The target is a DUF1934 domain-containing protein from Bacillota.

Target sequence: MNQTKQVHYKAIFKQGDEKQTIEYKVDGWIDYGQKTRLHFQTDQGKIQISFDEVEVHLQNGDSLLRFHKEKKVWNHYQLPYGTVELKTELLKFKASSQMIQMKYALYDHQGMISMVYIMITLKDYPIKVDA

Starting nanobody, numbered sequentially along the chain: QVQLQESGGGLVQAGGSLRLSCTVSGRTSFNYNLGWFRQAAGKGREFVAAMETLYSIPYHTDSVKGRFTISKDSAKNTMYLQMNSLKPEDTAVYYCAHADGNLGKVFKDDEPNWGQGTQVTVSS

All structures and outcomes described here are computed predictions, and none has been measured.

Step 1 makes the replacements E52I+G104A in the starting design, the initial reference for comparison. The binder's Glu52, in CDR2, rests against target Leu79, while Gly104, in CDR3, grazes target Asp62 and Ser63. Predicted binding is essentially unchanged. In a shifted pose, Ile52 has no steady partner, Ala104 meets target Asp62, and binder Tyr55 loses its hydrogen bond to target Tyr104. Gains and losses may cancel, and neither replacement is kept.

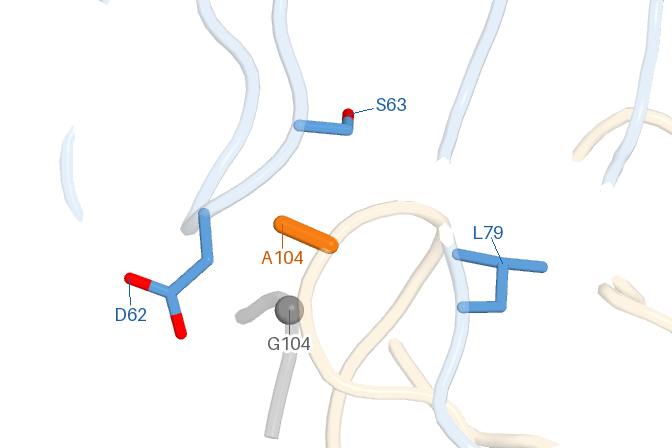
G104A with target Asp62, Ser63 and Leu79, the old binder overlaid on the new pose; the old side chain is gray, the new orange and target residues blue. Only one of the repeated predictions is pictured each time, with dashes for its possible hydrogen bonds; the discussion ignores those that don't recur across predictions.

Step 2 tries L54Q+Y55A in CDR2. Leu54 touches target Phe13, and its backbone hydrogen-bonds to Gln15. Tyr55 sits among target Phe13, Leu65, Tyr77, Tyr104, Leu106 and Val116, with hydrogen bonds to Asn60 and Tyr104. The pair is predicted to impair binding severely. No reliable pose emerges, plausibly because so much nonpolar surface is withdrawn from a largely hydrophobic pocket.

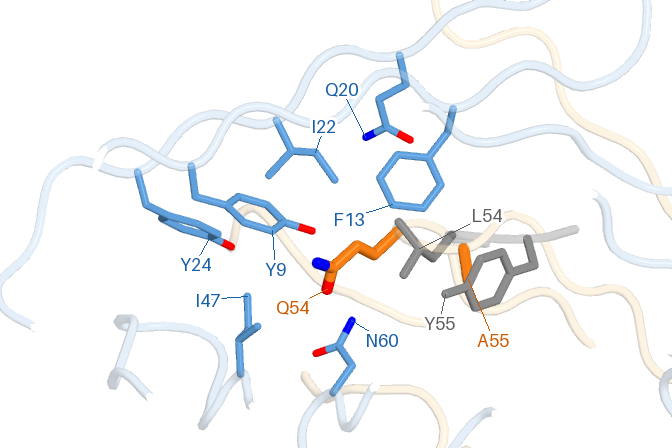
L54Q+Y55A with target residues including Phe13, Gln20 and Asn60.

Step 3, Y55M+K105H, changes the same pocket tyrosine and a CDR3 lysine that brushes target Asp62. This is predicted to impair binding, and the binder cannot be placed with confidence. Flexible methionine may be a poor substitute for a flat ring, although the histidine could also contribute.

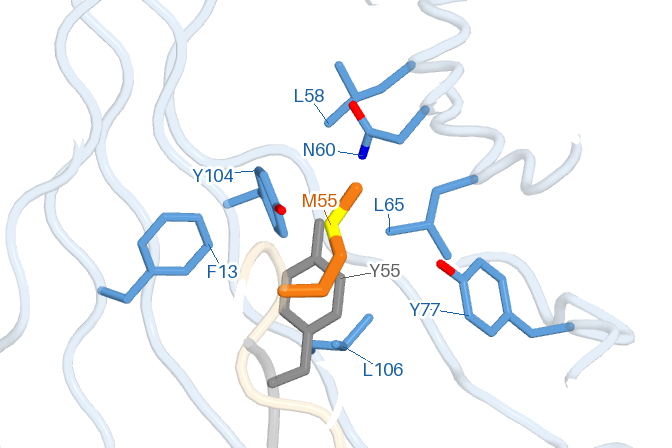
Y55M with target residues including Phe13, Leu65, Tyr77 and Tyr104.

Step 4 applies G104S to the glycine beside target Asp62 and Ser63. Predicted binding stays about level, so the reference stands. Ser104 contacts target Pro80, while binder Tyr55 loses its hydrogen bond to target Asn60 and its contact with Val116. Position 104 seems to accept a small side chain without benefiting.

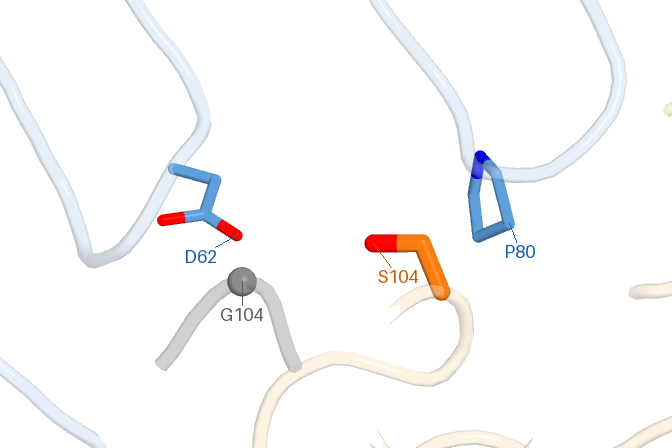
G104S with target Asp62 and Pro80, the old binder overlaid on the new pose.

Step 5 tests L54F, enlarging the leucine that lies against target Phe13. The replacement is predicted to impair binding. There is no dependable pose to inspect, but a rigid ring may not fit where the branched leucine does.

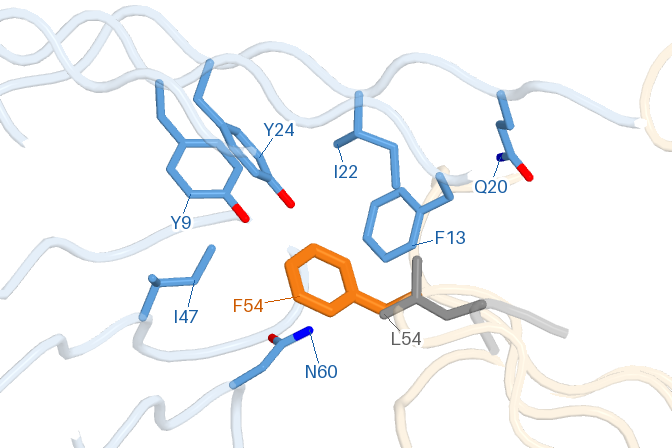
L54F with target residues including Tyr9, Phe13 and Ile22.

Step 6 makes F30S in CDR1, removing a ring that contacts target Ile22, Tyr24 and Gln44. It is predicted to improve binding, and this design becomes the reference. Ser30 has no lasting contact, but the backbone of binder Thr53 now hydrogen-bonds to target Gln20, and binder Ile57 reaches target Leu86. Binder Asp73 also no longer sits close to the like charge of target Glu18. Removing the ring may let CDR2 settle more favorably.

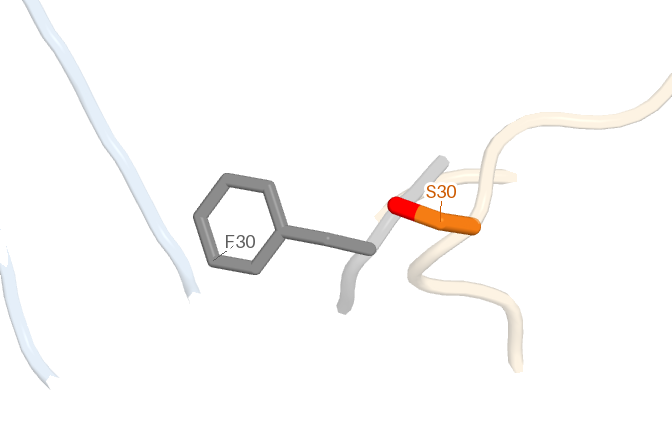
F30S, the old binder overlaid on the new pose, with no target residue near enough to draw.

Step 7 introduces L34I at a CDR1 position with no steady target contact. The prediction shows no appreciable change in binding, and the replacement is set aside. Ile34 likewise finds no partner. The hydrogen bond from binder Thr53 to target Gln20 disappears, which suggests that it matters little.

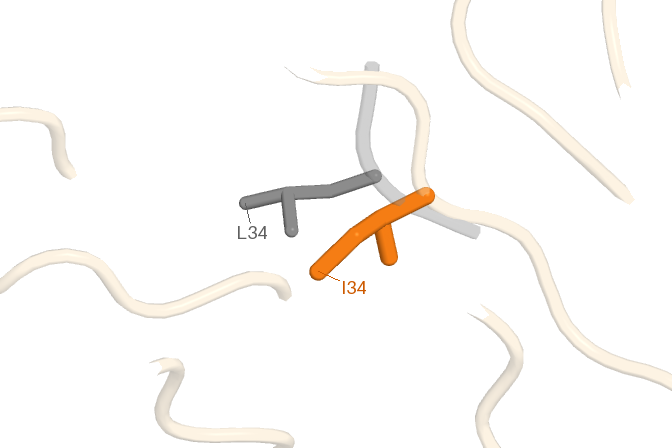
L34I, with no target residue near enough to draw.

Step 8 combines Y55T+K108R, changing the pocket tyrosine and a CDR3 lysine at the edge of target Tyr81. Together they are predicted to impair binding. The pose moves, and Thr55 retains only target Phe13. Arg108 forms a salt bridge with target Asp62, which apparently cannot make up for a poorly filled pocket.

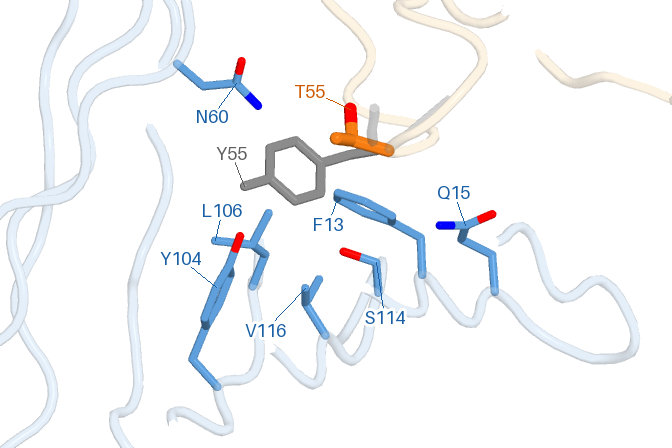
Y55T with target residues including Phe13, Tyr104, Leu106 and Val116.

Step 9 is E52W+T53L in CDR2. In this reference, Glu52 touches target Leu79 and Tyr77 and hydrogen-bonds to the latter, while the Thr53 backbone bonds to target Gln20. The combination is predicted to impair binding greatly. Trp52 lies against target Ser63 and Tyr77, Leu53 keeps the backbone bond, and binder Tyr55 loses target Tyr77. The bulky indole may disturb the pocket's rim, but the two replacements are not tested separately.

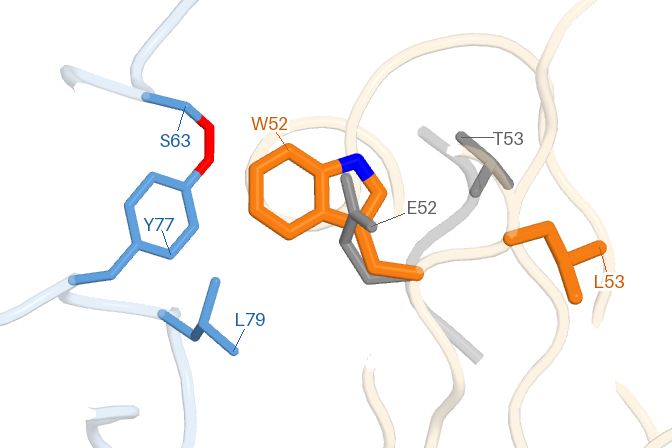
E52W+T53L with target Ser63, Tyr77 and Leu79.

In step 10, Y59W+K108Y alters a CDR2 tyrosine resting on target Leu79 and the lysine near target Tyr81. These replacements are predicted to impair binding. Trp59 spreads over target Leu79, Pro80 and Tyr81, while Tyr108 stays peripheral. Binder Glu52, Leu54 and Ile57 each lose a contact, so the wider ring may gain its surface at its neighbors' expense.

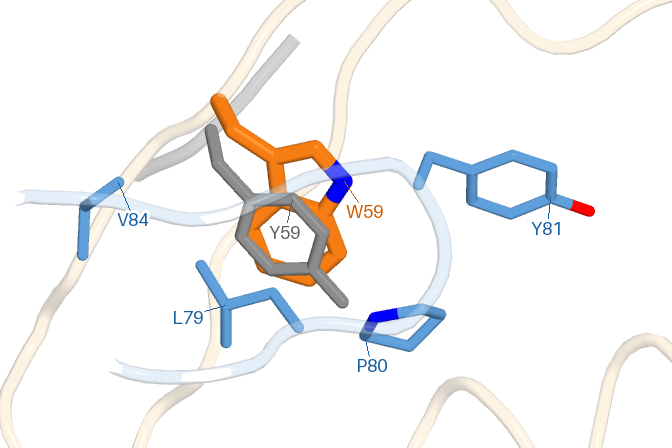
Y59W with target Leu79, Pro80, Tyr81 and Val84.

Step 11, E52Q+G104T, replaces the glutamate against target Tyr77 and Leu79 and the glycine now skimming target Pro80. It is predicted to impair binding sharply. Gln52 has no stable contact, while Thr104 presses against target Asp62 and hydrogen-bonds to its backbone. Since step 1 tolerates losing the glutamate, branched threonine may be straining CDR3, but the contacts do not settle the cause.

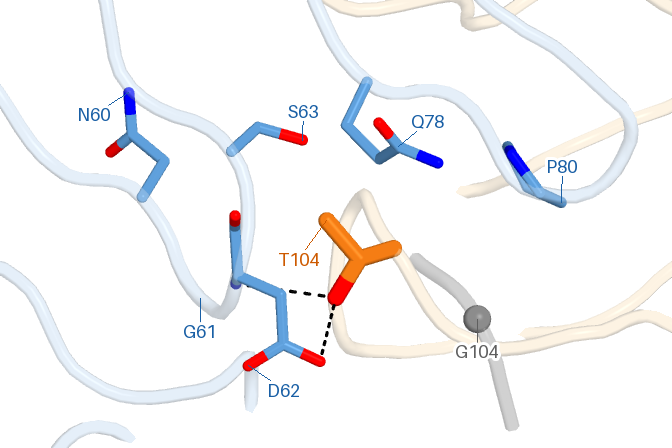
G104T with target residues including Asp62, Ser63 and Pro80.

Step 12 makes N31D+L54F. Asn31, in CDR1, lightly touches target Ile22 and Gln44. Leu54 contacts target Phe13 and Asn60, and its backbone bonds to Gln15 and Gln20. The pair is predicted to impair binding severely, leaving no trustworthy pose. Phenylalanine is already unfavorable alone in step 5, and the added negative charge may carry a further cost.

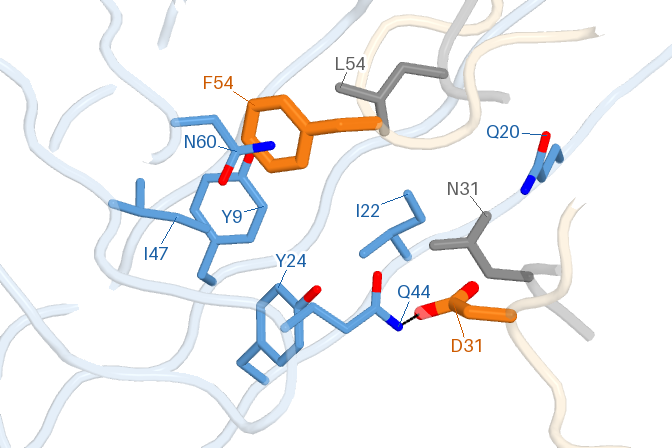
N31D+L54F with target residues including Ile22, Gln44 and Asn60.

Step 13, Y55F, removes only the hydroxyl of the pocket tyrosine, which hydrogen-bonds to target Tyr104. This is predicted to impair binding. The binder shifts, and Phe55 lies against target Leu58, Gln59, Asn60, Leu65 and Tyr77, while binder Leu54 loses target Phe13. The hydroxyl probably helps position the ring, although step 1 loses the bond to Tyr104 without a net penalty.

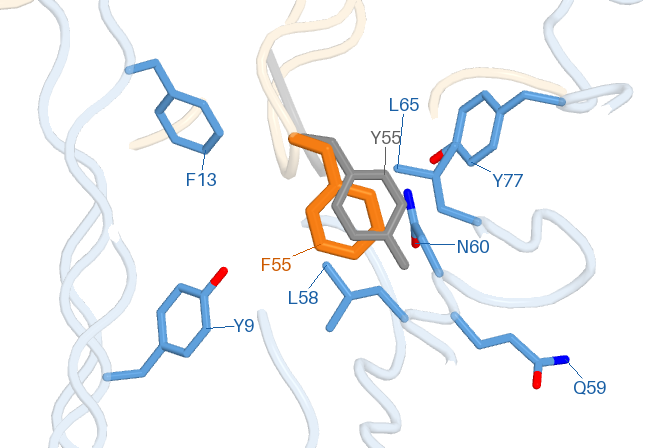
Y55F with target residues including Leu58, Asn60, Leu65 and Tyr77, the old binder overlaid on the new pose.

Step 14 joins L54F+Y59W, replacing the leucine on target Phe13 and Asn60 and the tyrosine on target Leu79. The two are predicted to impair binding greatly. In an altered pose, Phe54 meets target Tyr9, Ile47 and Asn60, and Trp59 covers target Leu79, Tyr81, Gly82 and Val84. Binder Tyr55 loses both its packing and its hydrogen bond with target Tyr104, suggesting that the larger rings pull it out of place.

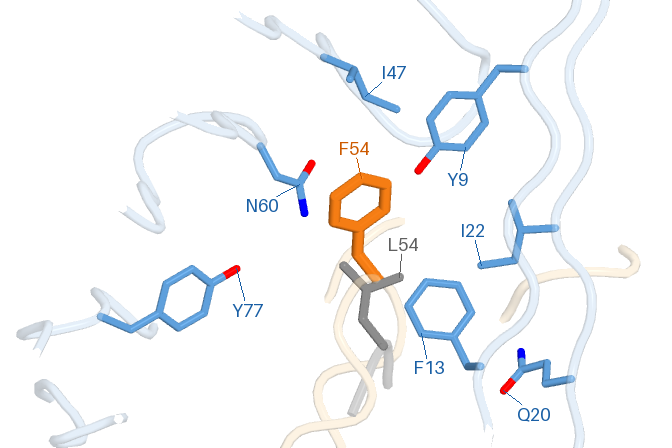
L54F with target residues including Tyr9, Phe13, Ile47 and Asn60.

Step 15 tries S56N at a CDR2 serine that only just reaches target Gln15. Predicted binding is much the same, and the serine stays. Asn56 gains a hydrogen bond to target Glu18, perhaps worth little more than the bonds to water it displaces.

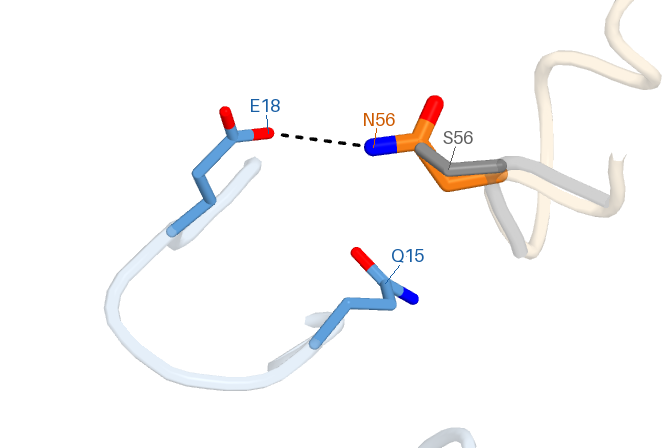
S56N with target Gln15 and Glu18.

Step 16 makes P58A+N102G. Pro58, in CDR2, has no steady target contact, and Asn102, in CDR3, grazes target Gln44. The pair is predicted to improve binding and joins F30S in the reference. Ala58 remains without a partner, and Gly102 brushes target Asp62 and Ser63. As the pose shifts, binder Ser29 hydrogen-bonds to target Gln44 and binder Tyr59 reaches target Val84, although binder Glu52 loses its packing and Thr53 its hydrogen bond. Greater loop flexibility may permit a better fit, but neither replacement can be credited alone.

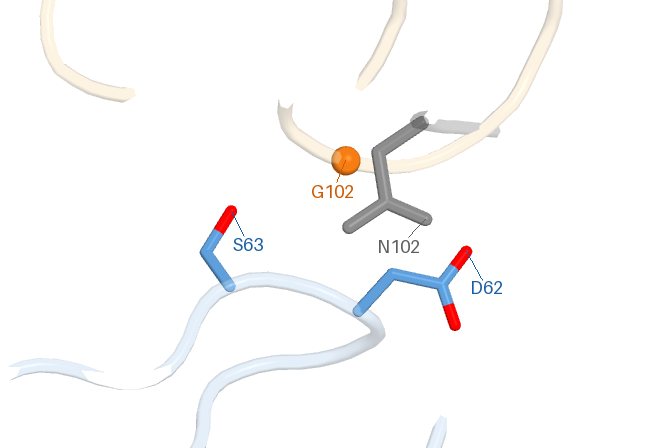
N102G with target Asp62 and Ser63, the old binder overlaid on the new pose.

Step 17 tests N33T+L34I, at two CDR1 positions without lasting target contacts. This is predicted to improve binding, and both are kept. Neither new residue engages the target, but binder Tyr59 gains target Tyr81 and Gly82, while binder Leu103 gives up target Ser63 and Tyr77. The effect is probably indirect, through loop shape. L34I alone is neutral in step 7, which points to Thr33 or the combination, though the reference has since changed.

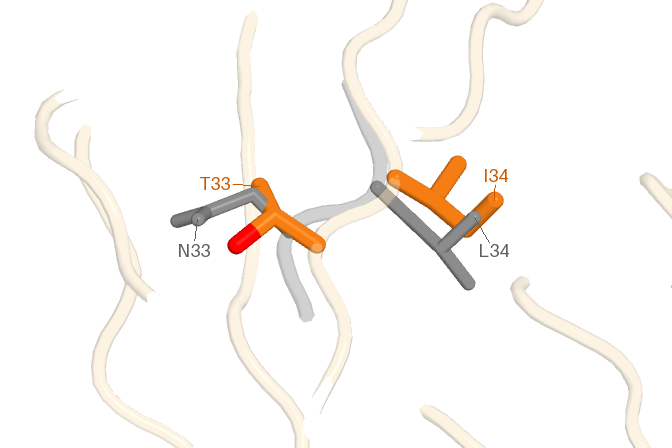
N33T+L34I, with no target residue near enough to draw.

The best design overall carries F30S+N33T+L34I+P58A+N102G, a set predicted to improve binding greatly over the start.

Final sequence: QVQLQESGGGLVQAGGSLRLSCTVSGRTSSNYTIGWFRQAAGKGREFVAAMETLYSIAYHTDSVKGRFTISKDSAKNTMYLQMNSLKPEDTAVYYCAHADGGLGKVFKDDEPNWGQGTQVTVSS

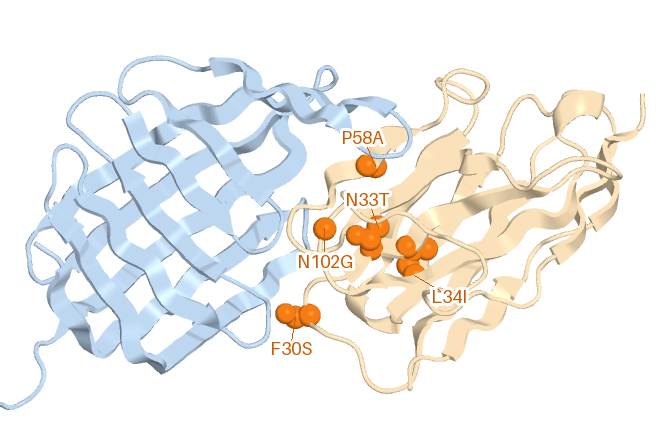
The final complex, with the target pale blue, the binder pale orange and side chains that differ from the start as orange spheres.

The predictions favor a binder anchored by CDR2. Position 55 is best as tyrosine, with its ring among target Phe13, Leu65, Tyr104, Leu106 and Val116 and a hydrogen bond to Tyr104. Position 54 favors leucine against target Phe13, and binder Ile57 adds nonpolar contact with target Leu86. A second patch, around target Leu79, Pro80 and Tyr81, takes aromatic and aliphatic side chains: the binder's Tyr59, framework Phe37 and Phe47, and CDR3 Leu103, Val106 and Phe107. Polar contacts complete the modelled interface, pairing binder Ser29 with target Gln44, binder Lys72 and Ser74 with target Glu18, and binder Lys105 with target Asp62. Many of these supporting positions are never varied, so their preferences remain untested.

Around this core, the predictions favor serine at binder position 30, Ala58 together with Gly102, and Thr33 together with Ile34, all of which seem to act mainly by adjusting how the binder sits. They disfavor replacing Tyr55 or putting phenylalanine at 54 and, on the evidence of paired replacements only, tryptophan at 52 or 59 and threonine at 104. Extra local contacts tend to bring no predicted benefit when they unsettle the CDR2 anchor.